The target was a DUF4197 domain-containing protein.

Target sequence: MSVNSMPRRAGLLAAVLGLTLAPAQAGWQDMLKGVLGGGGQDAGTETAVESAAGAPDAGAMTQAVLDALQVGVRRAVDTLGRQGGFLQDRAVRIPLPQELQTAESLLRRLGQDRYADAFIESMNRAAEQAVPQTTDILIDTIKGMSVSDARGIVQGGDDAATRYFQQHSSAQLAEVIRPIVSENMDRVGVTSRYKQFVSRAGFLESFVAEDTLDLDAYVTNRTLDGLFLKLAEEEKRIREQPVARTTEILKDVFGYFDR

Starting nanobody (VHH), numbered sequentially along the chain: QVQLQESGGGLVQPGGSLRLSCAASGFTFGDYYMSWVRQAPGEGREWVSYITDIGGITYYADSVKGRFTIARDNVKNTLYLLMDSLKSDDTAVYYCARTPEGLKPRYVDSPFYVWGQGTQVTVSS

All structures here were modelled, so every effect on binding is a prediction rather than a measurement.

## Trial 1: D53→W

Introduced into the binder's CDR2, D53→W gave a lower predicted affinity than the starting design, which remained the template, meaning the best design so far. The aspartate had formed a salt bridge with target R8 while lying close to the like charge of target D225. Tryptophan removed attraction and repulsion together, and the variant could not be placed reliably on the target. The lost salt bridge or the added bulk may have outweighed any relief from repulsion.

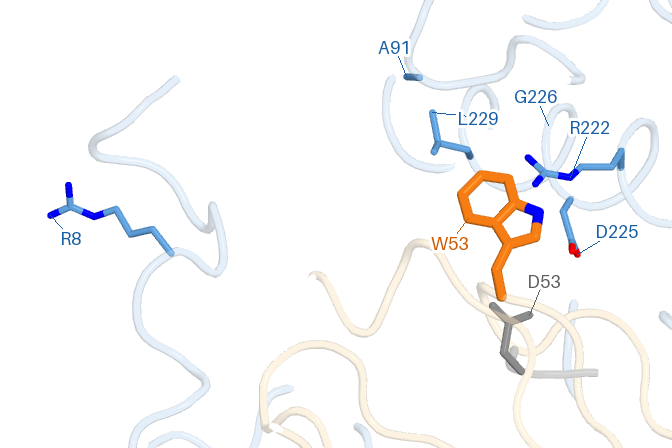
The binder's D53→W change, with the old side chain in gray, the new one in orange, and target residues including R8, R222 and D225 in blue. These views use one predicted model apiece and draw its polar contacts as dashes; a bond that most other predictions lack is treated as absent in the text.

## Trial 2: Y50→S

Following Y50→S in CDR2, the complex was predicted to be less stable. The tyrosine had only grazed target A217 and N221, and the serine variant had no well-defined binding position. Such light contacts did not readily explain the loss, although the ring may have supported neighbouring binder residues.

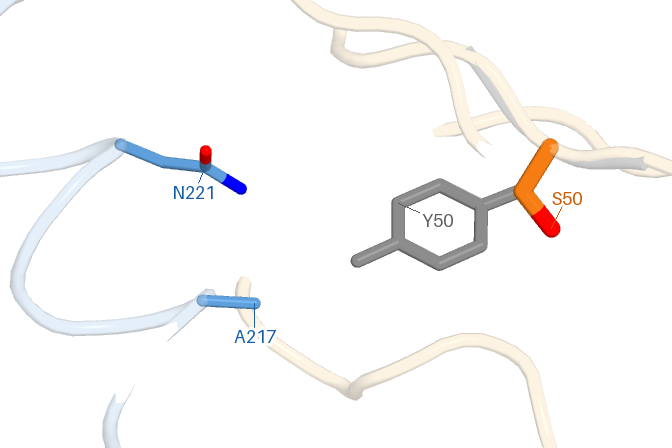
Y50→S beside target A217 and N221, with the variant laid onto the template's pose.

## Trial 3: F112→D

With F112→D in CDR3, the binder was predicted to hold the target far more loosely. The phenylalanine had rested against target E99, and without it the model found no dependable arrangement. A glutamate offers methylene groups for packing as well as a charged tip, so aspartate probably both gave up that packing and brought like charges together.

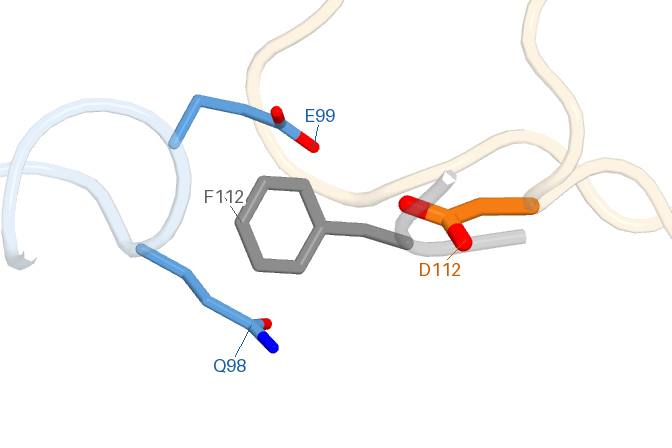
F112→D shown with target Q98 and E99.

## Trial 4: L103→K

The CDR3 change L103→K severely compromised the predicted affinity. Leucine had lain against target E99 and T212, whereas the lysine variant's placement was uncertain. A positive charge might seem a natural partner for E99, but a salt bridge needs suitable geometry, and partly burying a charge is costly. Leucine's branched, nonpolar shape apparently suited this spot better.

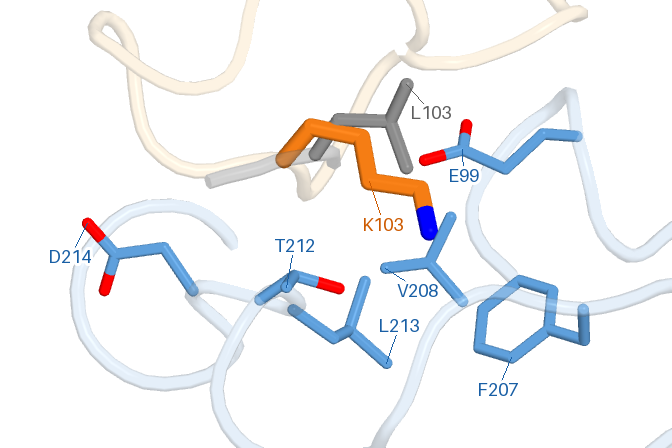
L103→K with nearby target residues, including E99, T212 and L213.

## Trial 5: I54→Q

After I54→Q in CDR2, the modelled complex was less stable. Isoleucine had packed against target D225. Glutamine could in principle donate a hydrogen bond to that aspartate, but no trustworthy structure emerged to support one. A flexible polar chain may have been a poor substitute for the compact shape of isoleucine.

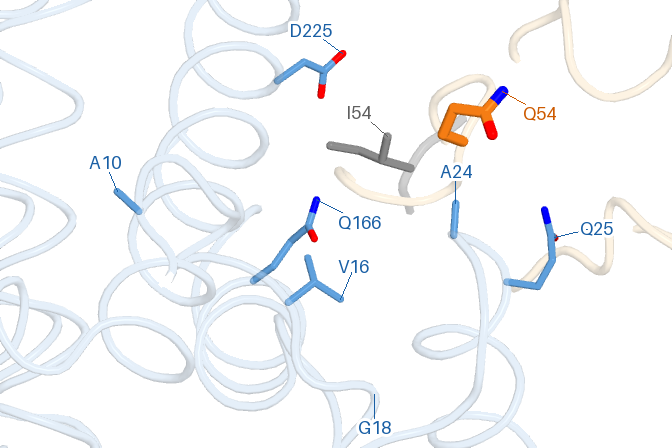
I54→Q with target residues including A10, Q166 and D225.

## Trial 6: F112→S

Once it carried F112→S, the binder was expected to bind more loosely than the template. The CDR3 ring that had met target E99 was gone, and the variant's position was unresolved. Because serine is neutral, charge repulsion could not be the whole explanation at this position, and the missing ring probably mattered in its own right.

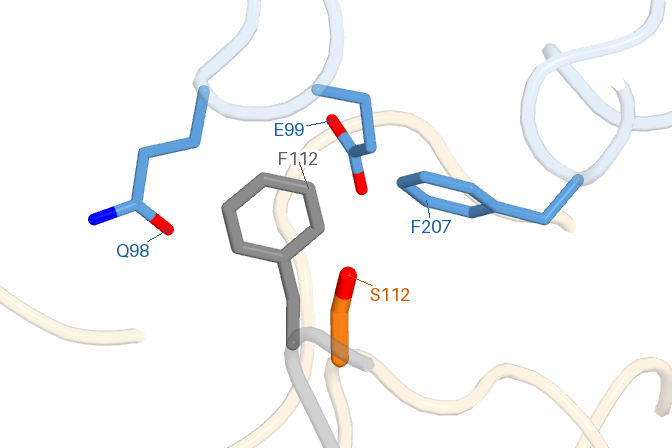
F112→S shown with target Q98, E99 and F207.

## Trial 7: L103→Q

Placed in CDR3, L103→Q gave a much lower predicted affinity. Leucine's packing against target E99 and T212 gave way to a complex too uncertain to interpret. Neutral glutamine had now failed alongside charged lysine, suggesting that the position needed leucine's nonpolar character or its shape.

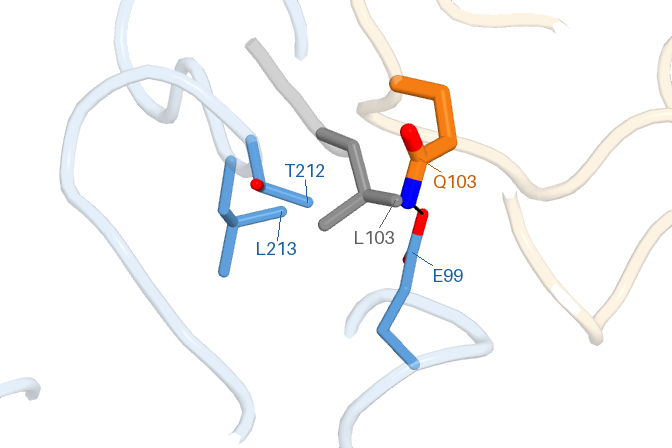
L103→Q shown with target E99, T212 and L213.

## Trial 8: F112→G

Following F112→G, the complex was computed to be far less stable. Glycine left no side chain to meet target E99, and no convincing binding mode was found. It may also have loosened the CDR3 backbone, which would account for a larger penalty than with serine. Aspartate, serine and glycine all pointed to a need for the bulk of phenylalanine.

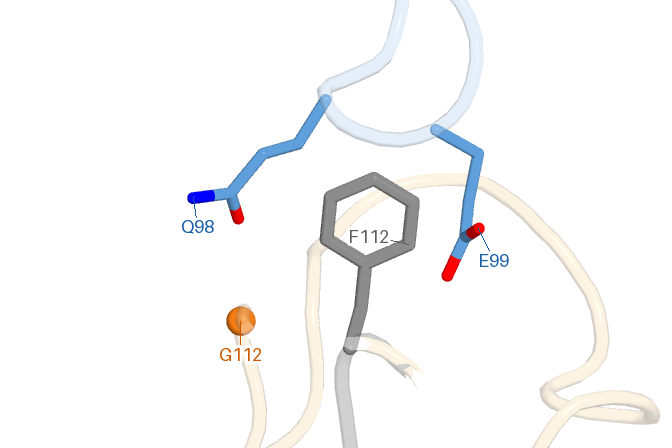
F112→G beside target Q98 and E99.

## Trial 9: I54→L

With I54→L in CDR2, the binder was predicted to grip the target more loosely. Isoleucine had sat against target D225, but the contacts of leucine could not be established. These side chains share size and hydrophobicity and differ in where they branch. Together with the glutamine result, this suggested that isoleucine's branch close to the backbone mattered for packing or loop shape.

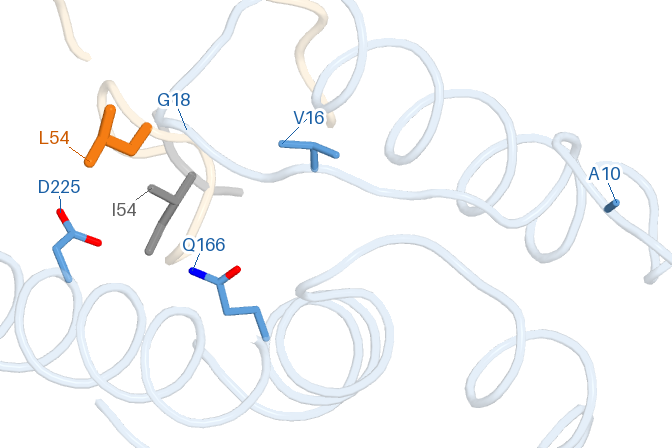
I54→L with target residues including A10, Q166 and D225.

## Trial 10: G102→N

Introduced into CDR3, G102→N sharply reduced the predicted affinity, leaving the starting design as the template. Glycine had used its backbone to hydrogen-bond with target E99 and with the backbone of target D214. The asparagine variant had no reliable fit. Its polar amide may have lacked partners there, or disturbed those backbone bonds.

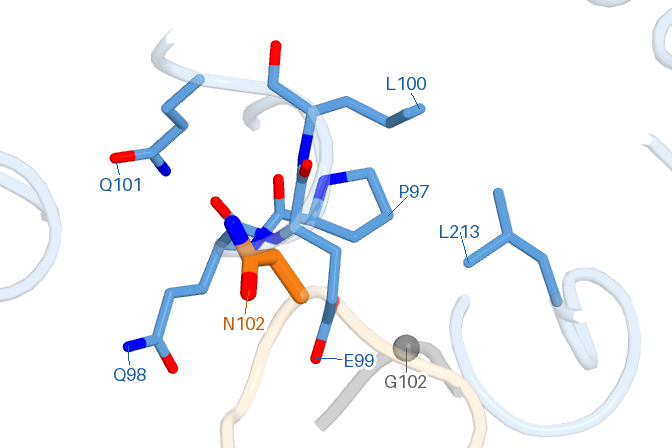
G102→N laid onto the template's pose, with target residues including P97, E99, L100 and L213.

## Trial 11: G102→F

Following G102→F, the complex was predicted to be far more stable, and this variant became the template. The backbone bond to target D214 survived, while the one to E99 was replaced by packing. The new side chain lay against target P97, E99, L100, V208 and L213. Covering this largely hydrophobic patch, which glycine could not fill and asparagine would suit poorly, was the likely source of the gain.

The binder also shifted. Its Y50 gained a hydrogen bond to target N221, its Y59 packed against that same asparagine, and its D53 formed a salt bridge with target R222. Packing was lost between binder I57 and target A174, binder Y80 and target V35, and binder K104 and target D211.

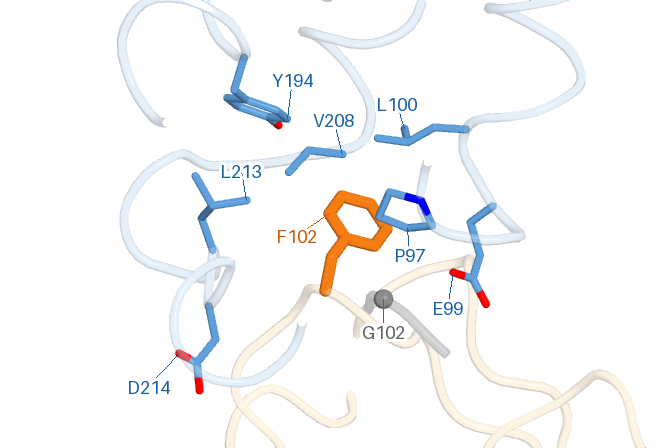
G102→F with target residues including P97, L100, V208, L213 and D214.

## Trial 12: F102→E

Once F102→E was made in the new template, the binder was predicted to bind far more loosely, so phenylalanine stayed. The ring's contacts with the patch around target L100, V208 and L213 were removed, and the variant could not be positioned with confidence. Glutamate would have brought a charge to a nonpolar surface flanked by the target's acidic E99 and D214. As with asparagine, having a side chain here was apparently not enough unless it was hydrophobic.

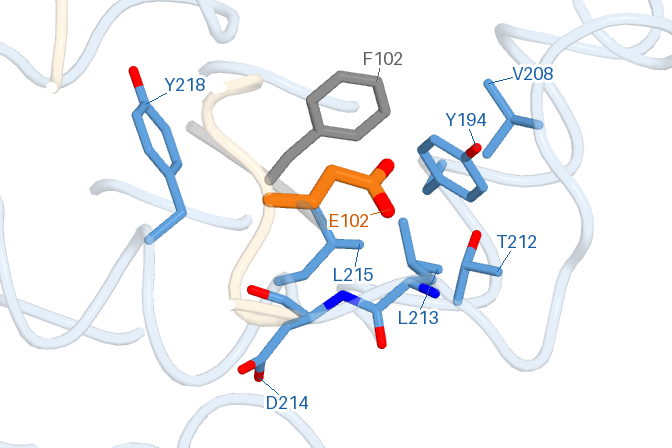
F102→E laid onto the template's pose, with target residues including V208, L213 and D214.

## Trial 13: E101→M

Introduced into CDR3, E101→M improved the predicted affinity and joined F102 in the template. Glutamate had packed against target P97, Q98 and Y218, hydrogen-bonded to the Q98 backbone and formed a salt bridge with target R222, but it had also sat near the negative charge of target E99. Methionine kept that packing and a hydrogen bond from its own backbone to E99, and now packed against E99 as well.

Relief from repulsion and the extra packing seemed to outweigh the lost salt bridge and Q98 hydrogen bond. As the pose adjusted, binder D31 came to rest on target Q98, and binder K104 lost its packing against target L213.

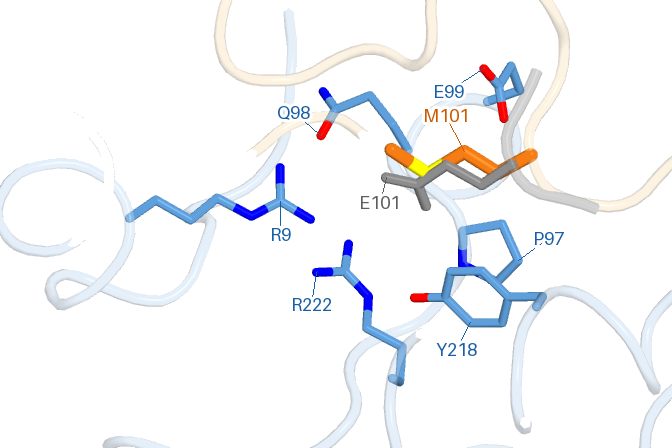
E101→M with target residues including P97, Q98, E99, Y218 and R222.

## Trial 14: G55→S

Following G55→S in CDR2, the modelled complex was more stable, and the change was kept. Glycine had made no consistent contact with the target. Serine hydrogen-bonded through its backbone to target Q166 and D225, bonded to D225 through its hydroxyl, and packed against target F228. A small hydrogen-bond donor plausibly suited the aspartate while letting the loop lie close. The binder moved again, losing the packing of its D31 against target Q98 and the backbone hydrogen bond from its G56 to target S170.

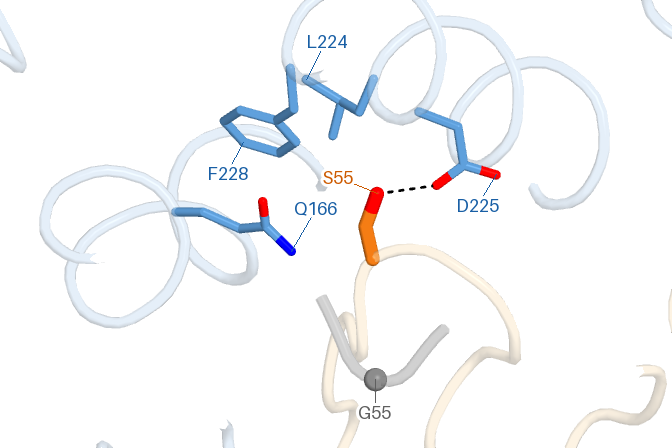
G55→S with target Q166, L224, D225 and F228, the previous binder laid onto the new pose.

## The resulting design and its lessons

The best design carried G55→S/E101→M/G102→F. It was predicted to bind far better than the starting nanobody, and its interface was modelled with confidence.

Final sequence: QVQLQESGGGLVQPGGSLRLSCAASGFTFGDYYMSWVRQAPGEGREWVSYITDISGITYYADSVKGRFTIARDNVKNTLYLLMDSLKSDDTAVYYCARTPMFLKPRYVDSPFYVWGQGTQVTVSS

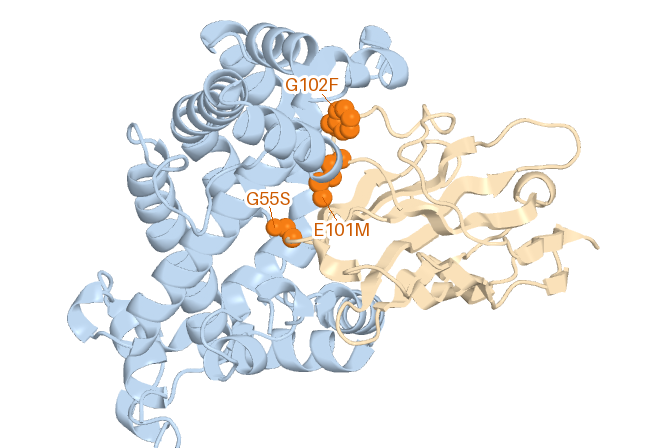
The whole final complex, with the target in pale blue, the binder in pale orange and the side chains that differ from the start as orange spheres.

In CDR3, the predictions favored nonpolar side chains, even beside the target's acidic residues. The largest gain came from aromatic F102 on the patch formed by target P97, L100, V208 and L213. Around it, they favored uncharged M101 beside target E99, L103 against target T212 and L213, and bulky F112 against target E99 and V208. Backbone hydrogen bonds from binder F102 to target D214 and from binder K104 to target T212 accompanied this packing.

In CDR2, they favored specific shapes and polar partners: Y50 bonding to target N221, acidic D53 paired with target R222, β-branched I54 against target D225, and a small hydroxyl at position 55 reaching that same aspartate. Binder Y33 and Y59 also bonded to target N221, though neither was varied.

The changes to avoid, by these predictions, were polar or charged side chains at binder positions 102 and 103, small or acidic ones at 112, loss of the ring at 50, tryptophan at 53, and even a replacement as similar as leucine at 54.